# Fitting a minibinder to a Gemmatimonas PAS domain

How does a small protein grip a surface where oily side chains sit beside charged ones? This site on a PAS fold-4 domain-containing protein from Gemmatimonas mixes methionine, leucine and phenylalanine with arginine and glutamate, spread across helices and loops. All structures and outcomes below are computed predictions, with no laboratory measurement behind them.

Target sequence: MPLDTTSRMLAPFLDRLTVEELDAIPYGVVQLDVDGRILSYNRAEAENADMLPRPLGQHYFFEVAPSANVPEFYGRFLDGVAECQLDDTFSFTFSCSLMPRRVMVRQYFSMRTRTMWLFVGQPDGSPFMRNTASHGMSAIRETPAYGNAQIADRVA

Starting minibinder, 73 residues: PTIVEEFEGYLQLFKDNFSKLSARQALGLGAVYVRNFKLAEEEYPASARSLRRVRRRLVRFLRENGIDVEDDD

Here is the predicted structure of the unmutated complex.
């Protein structure tokens, strides 16, 4: 399943999907409010980013995926929120000091809810495999186990 | 392309990639595709009859491959 095709079909109707339906999607799916805080975070993303319990309410760019706090990702988010319009697909590399991970990302701004949806897949646009056997590293590169209660001194 | 042609393309891509999905992924994503067809039928009433025919082809494909999804008829 190519990410851009699947996400194009889903995008007009994302805000009508249940949590169970979002969890059935084999791509990472994240919904952010206009401040960048996580409203939805599906099972595929949680498994691939090793984010258990799911980081609802946390800031995606400051707390959950700080390597995405760069112009190419967070900058696009900010511009999309300011313009109330974004539909971009781009390659991205989450920078981990040990294990850089390339992905394909689509950001889509929904006017119905005024929220930003992220779709995350493998670099070629394919879905994540069951059990995430392809790589295993989370988007937070300094620690592999974000679900641990180790918040302080995660930098370098 | 028309909305019907787009959804025919989505069906074909689902079929072409089906063997790459685990059984759990195929069930879950199949159900989501059926859900999205139903939502598209509501959003595009002039095309609803044609979209419904494409959805029935998706449901038939899933059932022929052992995946039983709910179809509201």
């Amino acid at each position: 399943m190519p990410l851009d095709t699947t996400s194009r079909m889903l995008a007009p109707f994302l805000d009508r999907l249940t949590v169970e339906e979002l969890d059935a999607i084999p791509y990472g799916v994240v919904q952010l409010d206009v401040d960048g805080r996580i409203l939805s975070y599906n099972r595929a993303e949680a498994e691939n980013a090793d984010m258990l319990p799911r980081p609802l309410g946390q800031h995606y760019f400051f707390e959950v995926a700080p390597s995405a706090n760069v112009p190419e990702f967070y900058g696009r988010f900010l511009d999309g929120v300011a313009e109330c319009q974004l539909d971009d697909t781009f390659s991205f590399t989450f920078s981990c000091s040990l294990m850089p991970r390339r992905v394909m990302v689509r950001q889509y701004f929904s006017m119905r809810t005024r929220t930003m949806w992220l779709f995350v897949g493998q670099p070629d646009g394919s879905p994540f495999m069951r059990n995430t056997a392809s790589h295993g590293m989370s988007a937070i590169r300094e620690t592999p186990a974000y679900g641990n209660a180790q918040i302080a001194d995660r930098v370098a | 392309p028309t909305i019907v042609e787009e959804f025919e393309g989505y069906l074909q891509l689902f079929k072409d990639n089906f063997s790459k999905l685990s059984a759990r992924q195929a069930l879950g994503l199949g159900a989501v595709y059926v859900r999205n067809f139903k939502l598209a039928e509501e959003e595009y009433p002039a095309s609803a009859r044609s979209l419904r025919r494409v959805r029935r082809r998706l449901v038939r494909f899933l059932r022929e491959n052992g995946i039983d999804v709910e179809d509201d008829d």

The binder's helix 1 lies against the beginning of the target chain, while helix 2 runs across the site. Each step ranks a variant against the parent sequence, meaning the best design so far. Substitutions always refer to the binder.

## Step 1: V32R

Problem: Binder V32, in helix 2, rests against target E21 and I25. Is binding preserved in the V32R variant?

Solution: No, predicted binding is sharply reduced, and the parent sequence stays. The variant has no reliable pose. Although a glutamate is nearby, arginine is probably too long and polar for valine's place.

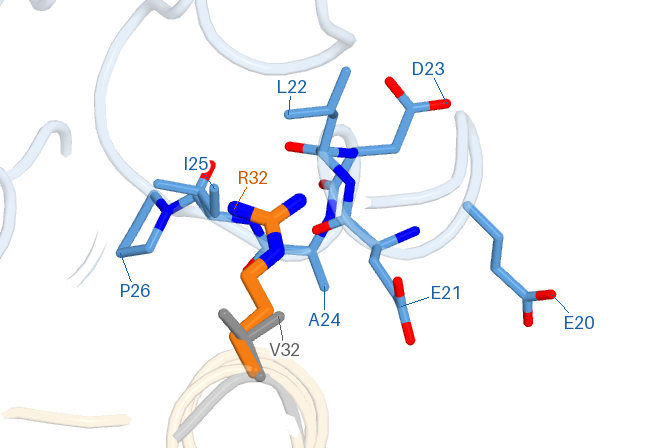
V32R laid onto the earlier pose near target E21 and I25, with the old side chain gray, the new one orange and target residues blue. These views use one predicted model apiece and draw its polar contacts as dashes; the discussion ignores those that don't recur across predictions.

## Step 2: L21A

Problem: Binder L21, in a loop, grazes target M1. How does L21A compare with the parent sequence?

Solution: It probably underperforms, so leucine stays. Alanine makes no lasting contact, and binder N17 loses its hydrogen bond to the target M1 backbone. A larger side chain may help seat the target's first residue.

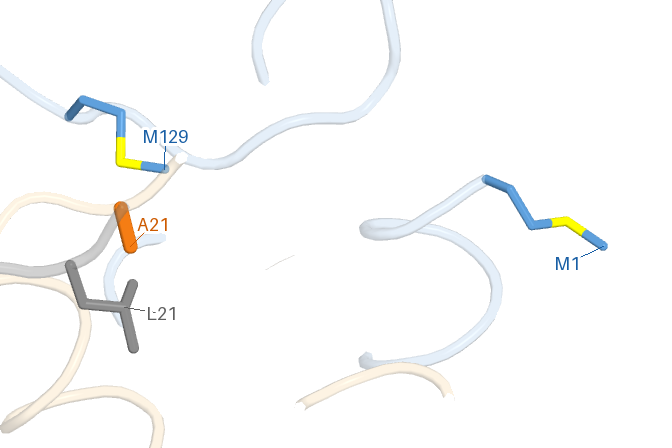
L21A near target M1 and M129.

## Step 3: N36A

Problem: Binder N36, in helix 2, sits against target M9, L10 and F13. Does N36A leave binding unchanged?

Solution: No, predicted binding goes up greatly, and N36A joins the parent sequence. Alanine touches only target M9, and binder N17 loses its hydrogen bond. The likely gain comes from removing a polar amide from oily surroundings, where it sheds water with little compensation. Alanine also favors a helix.

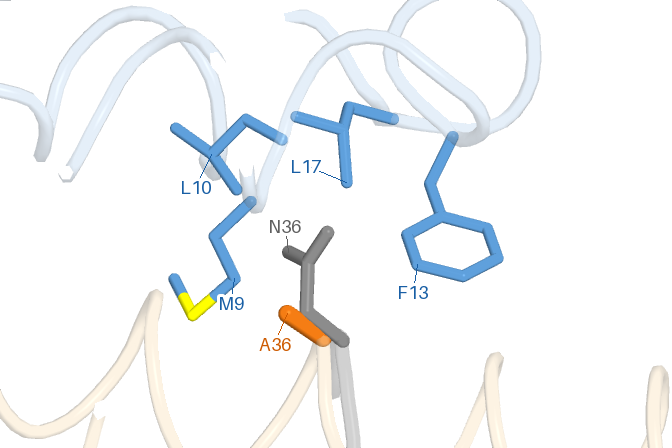
N36A beside target M9, L10 and F13.

## Step 4: R24S+E43D

Problem: In helix 2, binder R24 brushes target R43 and E47, while binder E43 forms salt bridges with target R16 and R112. Is binding preserved with R24S+E43D?

Solution: It is predicted to be preserved and improved, and both substitutions carry forward. Serine has no stable contact, and aspartate pairs only with target R16. Binder A36 shifts from target M9 to F13, binder F37 reaches target M9, and binder Y10 gains target R8. Less repulsion from target R43 could explain the result, but neither substitution is tested alone.

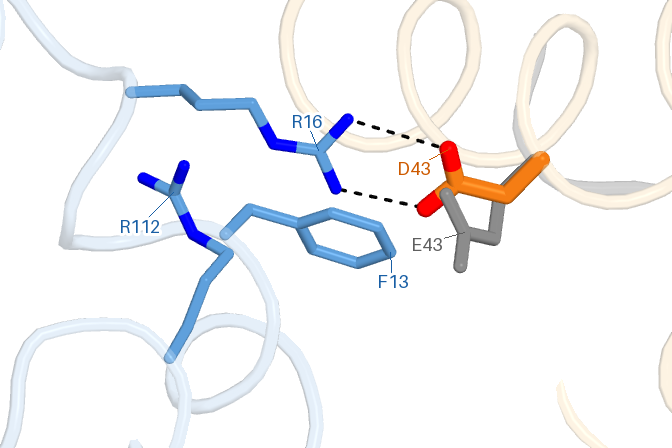
E43D with target F13, R16 and R112.

## Step 5: F7L+G28I

Problem: Binder F7, in helix 1, covers target M9 and F13, and binder G28, in helix 2, just reaches target A24. How does F7L+G28I fare against the parent sequence?

Solution: It probably underperforms by a wide margin and is dropped. Leucine has no settled contact, while isoleucine presses on target A24. Binder Y10 loses target T5, and binder Q25 loses its hydrogen bond to target F128. Lost aromatic packing, crowding by isoleucine, or both may be responsible.

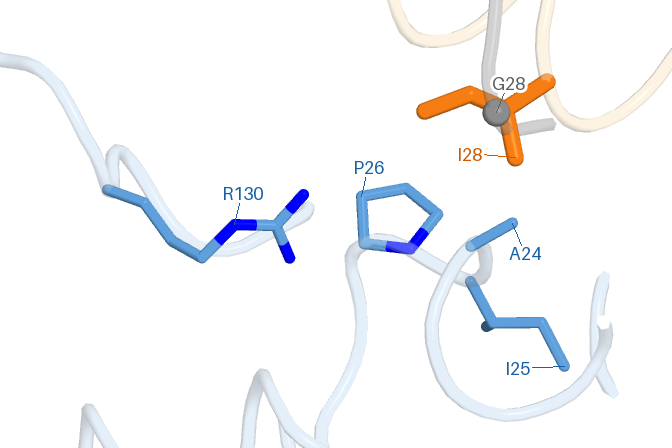
G28I near target A24, I25 and P26.

## Step 6: R35A

Problem: Binder R35, in helix 2, lies against target E21, forms a salt bridge with it and hydrogen-bonds to the target R16 backbone. Does R35A leave binding unchanged?

Solution: Yes, predicted binding is about the same, and the parent sequence stays. Alanine still touches target E21 but makes neither polar link. Binder A36 regains target M9, while binder Y33 loses its hydrogen bond to target T6. Arginine's links may barely repay the cost of displacing water.

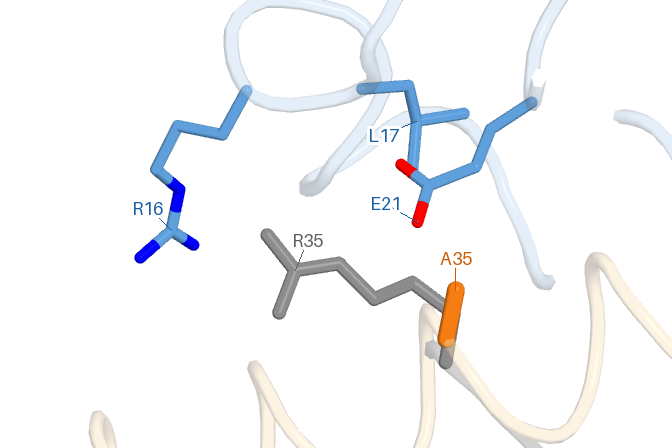
R35A beside target R16, L17 and E21.

## Step 7: N17R+Q25K

Problem: Binder N17, in helix 1, touches target M1 and, in this parent sequence, hydrogen-bonds to its backbone. Binder Q25, in helix 2, meets target P26 and P127 and bonds to the F128 backbone. Is binding preserved with N17R+Q25K?

Solution: No, modelled binding is reduced, and neither is kept. Arginine still touches target M1 and lysine moves to target M129, but both backbone bonds vanish. Neutral amides may suit these spots better than long cations, though the two effects cannot be separated.

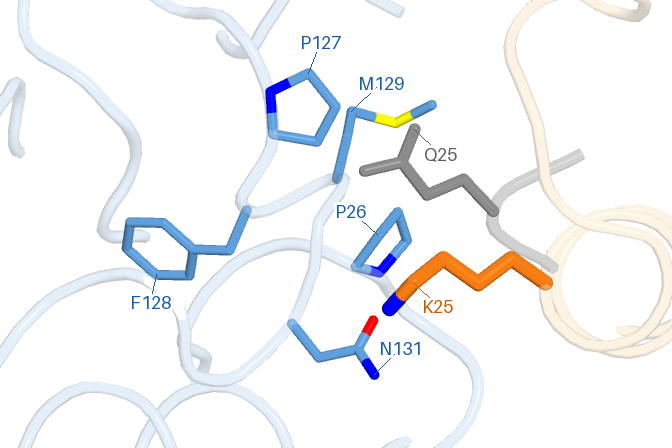
Q25K among target P26, P127, F128 and M129.

## Step 8: L13S

Problem: Binder L13, in helix 1, leans on target T5. How does L13S compare with the parent sequence?

Solution: It probably outperforms it, and becomes the new parent sequence. Serine only skims target M1, P2 and T5, so the contacts do not explain the gain. Perhaps a small polar group is easier to accommodate here.

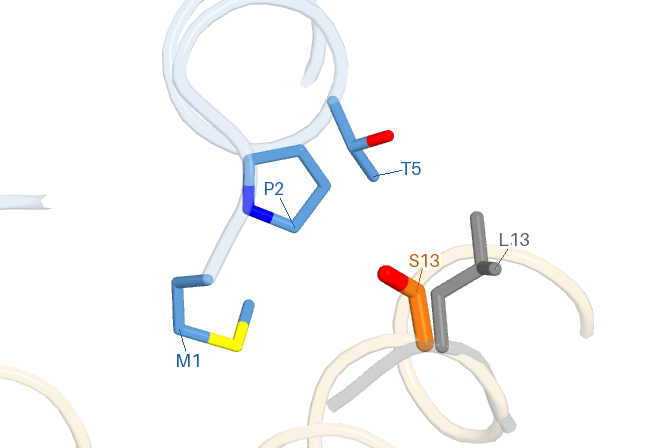
L13S near target M1, P2 and T5.

## Step 9: L21F

Problem: The binder's loop residue L21 now rests on target M1. Does L21F leave binding unchanged?

Solution: Yes, computed binding is essentially unchanged, so leucine remains. Phenylalanine settles against target P26 and P127 instead. Together with L21A, this suggests that the loop benefits from hydrophobic bulk but tolerates different shapes.

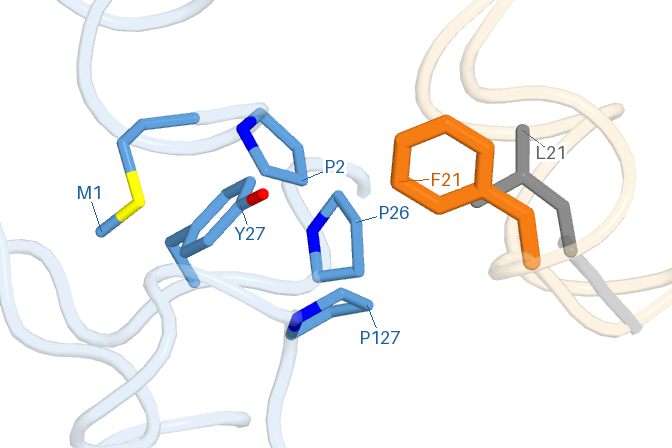
L21F with target M1, P26 and P127.

## Step 10: L39D

Problem: Binder L39, in helix 2, lies against target F13 and R16. Is binding preserved in the L39D variant?

Solution: No, predicted binding falls steeply, and leucine stays. Aspartate keeps both neighbors but forms no salt bridge with the arginine, and binder V32 and F37 each lose a partner. Holding a charge against an aromatic ring probably costs much more than placing leucine there.

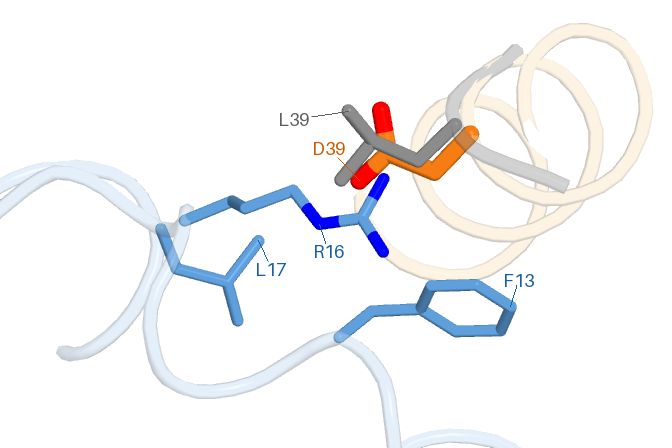
L39D beside target F13, R16 and L17.

## Step 11: F7Y

Problem: In helix 1, binder F7 spans target M9 and F13. How does F7Y measure up to the parent sequence?

Solution: It probably underperforms and is set aside. Tyrosine keeps target M9 but loses F13, possibly because its hydroxyl suits that oily patch poorly.

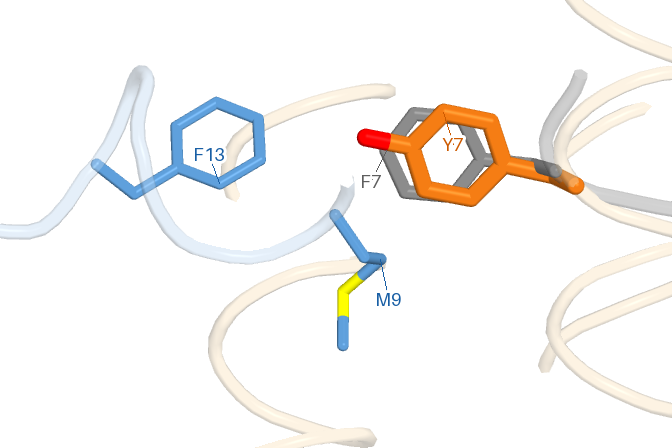
F7Y with target M9 and F13.

## Step 12: A36M

Problem: Binder A36, in helix 2, touches target F13. Does A36M leave binding unchanged?

Solution: No, expected binding goes down sharply, so alanine stays. Methionine reaches target M9, L10, F13 and L17, but binder Y10 loses target R8 and binder V32 loses target L10. The longer side chain probably acts as a wedge, gaining neighbors while disturbing the overall fit.

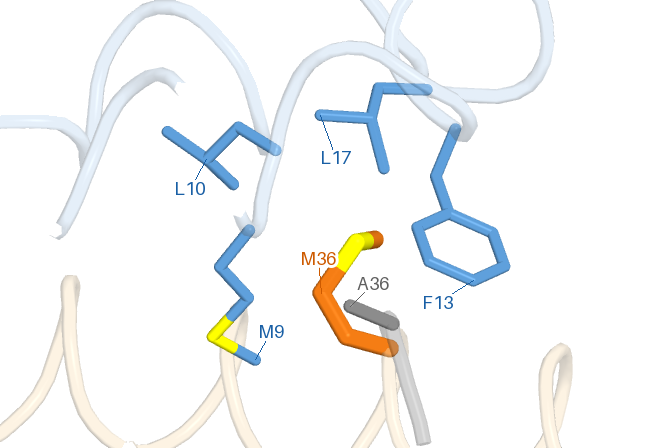
A36M among target M9, L10, F13 and L17.

## Step 13: N65Q

Problem: Binder N65, in helix 3, has no persistent target contact. Is binding preserved with N65Q?

Solution: Yes, it is predicted to be essentially preserved, and the parent sequence stands. Glutamine also makes no lasting contact, which likely explains the indifference.

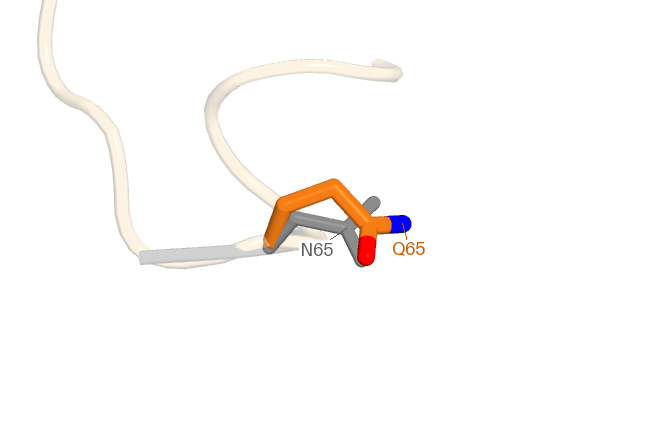
N65Q, with no target residue close enough to draw.

## Step 14: R35V

Problem: Binder R35 links helix 2 to target E21 and the R16 backbone. How does R35V compare with the parent sequence?

Solution: It probably matches it, and arginine is retained. Valine rests on target E21 without either polar link. As with R35A, those links appear dispensable.

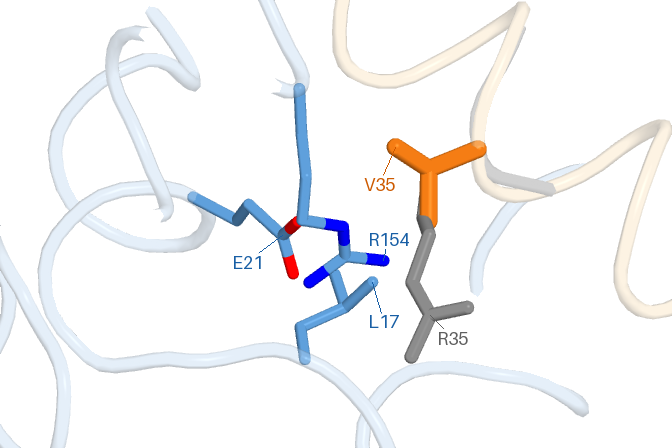
R35V near target L17 and E21, with the old binder laid onto the new pose.

## Step 15: S24N

Problem: Binder S24, in helix 2, has no regular partner on the target. Does S24N leave binding unchanged?

Solution: Yes, modelled binding holds about level, and serine stays. Asparagine finds no partner either, so both small neutral residues seem acceptable.

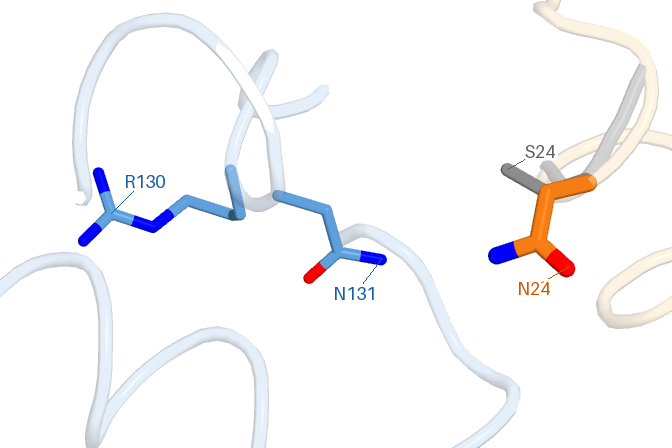
S24N near target R130 and N131.

## Step 16: N17Y

Problem: Binder N17, in helix 1, sits against target M1. Is binding preserved in the N17Y variant?

Solution: No, predicted binding is reduced, so asparagine remains. Tyrosine meets target P2 instead, binder R35 loses its backbone hydrogen bond, and binder F37 leaves target M9. The ring may be too bulky to occupy asparagine's place.

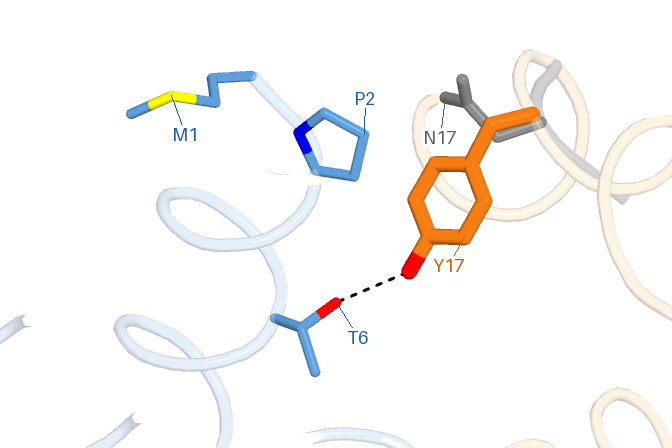
N17Y beside target M1, P2 and T6.

## Step 17: R35A+A36G

Problem: In helix 2, binder R35 engages target R16 and E21, and binder A36 meets target F13. How does R35A+A36G fare against the parent sequence?

Solution: It probably underperforms heavily and is dropped. Alanine only grazes target E21, and glycine hardly reaches target M9 and F13. Since R35A alone is neutral in an earlier parent sequence, glycine is the likelier cause: it removes a packing methyl group and tends to loosen helices.

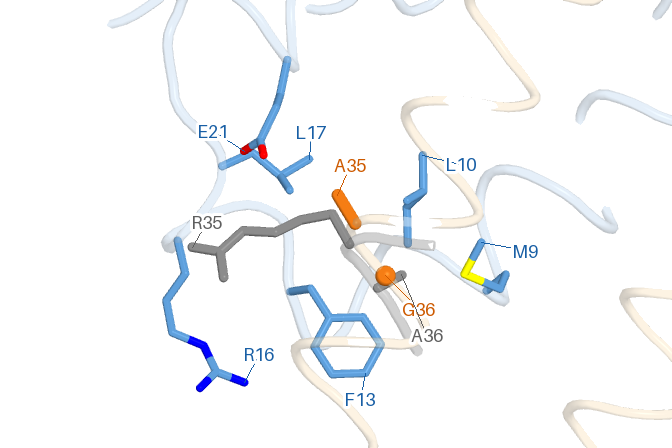
R35A+A36G with target M9, F13, R16 and E21.

## Step 18: Y10T+S13V

Problem: In helix 1, binder Y10 covers target T5, R8 and M9, while binder S13 skims target M1, P2 and T5. Does Y10T+S13V leave binding unchanged?

Solution: No, computed binding goes down, and neither is kept. Threonine holds target T5 and M9 but loses R8, while valine presses more firmly on serine's neighbors. Either the missing ring or renewed hydrophobic bulk at binder position 13 could be responsible.

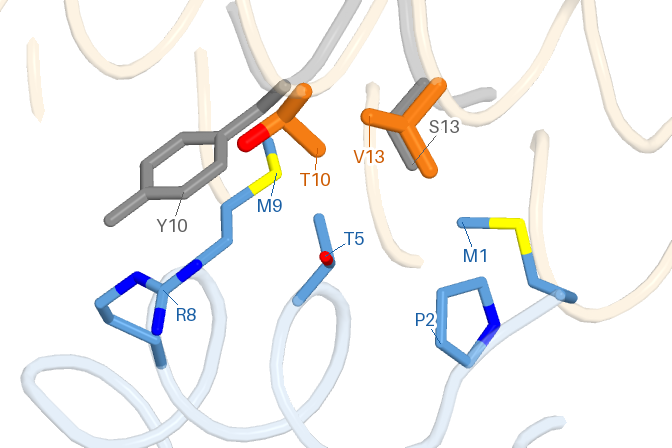
Y10T+S13V near target M1, P2, T5, R8 and M9.

## Step 19: L29I+L39V

Problem: In helix 2, binder L29 contacts target M1 and P26, and binder L39 contacts target F13 and R16. Is binding preserved with L29I+L39V?

Solution: No, predicted binding is greatly reduced, and both leucines stay. Isoleucine adds target I25, but valine loses target R16. Binder F7 and A40 also leave target F13, and binder F37 leaves target M9. Both new residues branch close to the backbone, which may upset helix packing, though their separate effects are unknown.

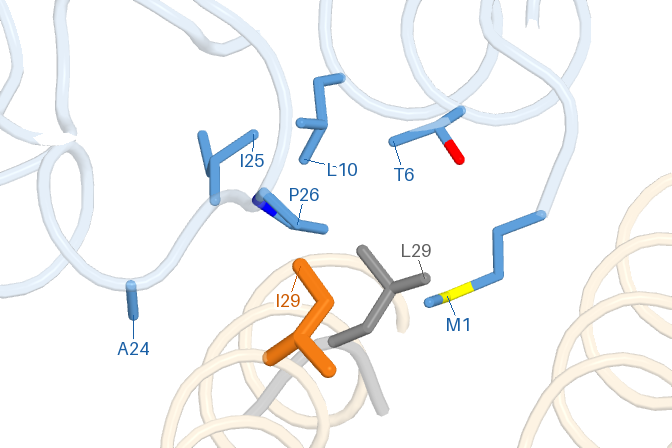
L29I beside target M1, I25 and P26.

## What this target wants

The best design overall is L13S+R24S+N36A+E43D. It ranks far above the start, with a confidently predicted interface.

Final sequence: PTIVEEFEGYLQSFKDNFSKLSASQALGLGAVYVRAFKLAEEDYPASARSLRRVRRRLVRFLRENGIDVEDDD

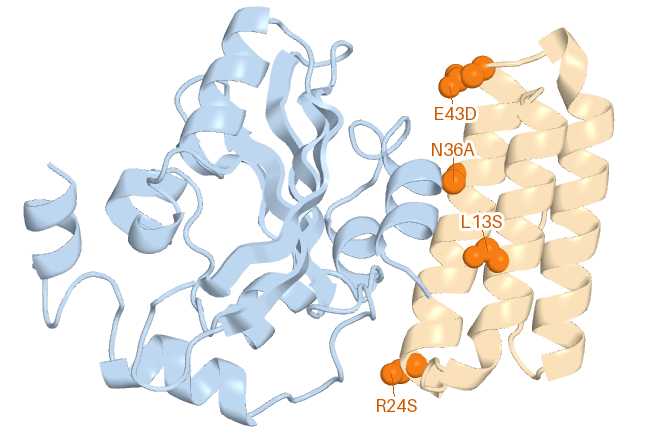
The final complex, with the target pale blue, the binder pale orange and side chains that differ from the start as orange spheres.

The predictions favor a closely fitted hydrophobic face. Binder F7, A36, L39 and A40 surround target F13, while binder Y10, Y33 and F37 cover target M9. Binder L29 and V32 extend that face toward target I25 and P26. The clearest preference is at binder position 36, where alanine ranks far above asparagine and methionine, and glycine appears too small.

Around this core, the predictions favor a sizeable hydrophobic residue at binder position 21, a small polar one at 13 and asparagine at 17. Paired substitutions more tentatively support a small neutral residue at 24 and glutamine at 25. Binder positions 35 and 65 tolerate the substitutions tried, even when a salt bridge disappears.

They argue against arginine at binder position 32 or aspartate at 39, even with an opposite charge nearby, and against a hydroxyl on binder F7 or extra bulk at 36. On this surface, suitable size and polarity appear to matter more than touching extra residues.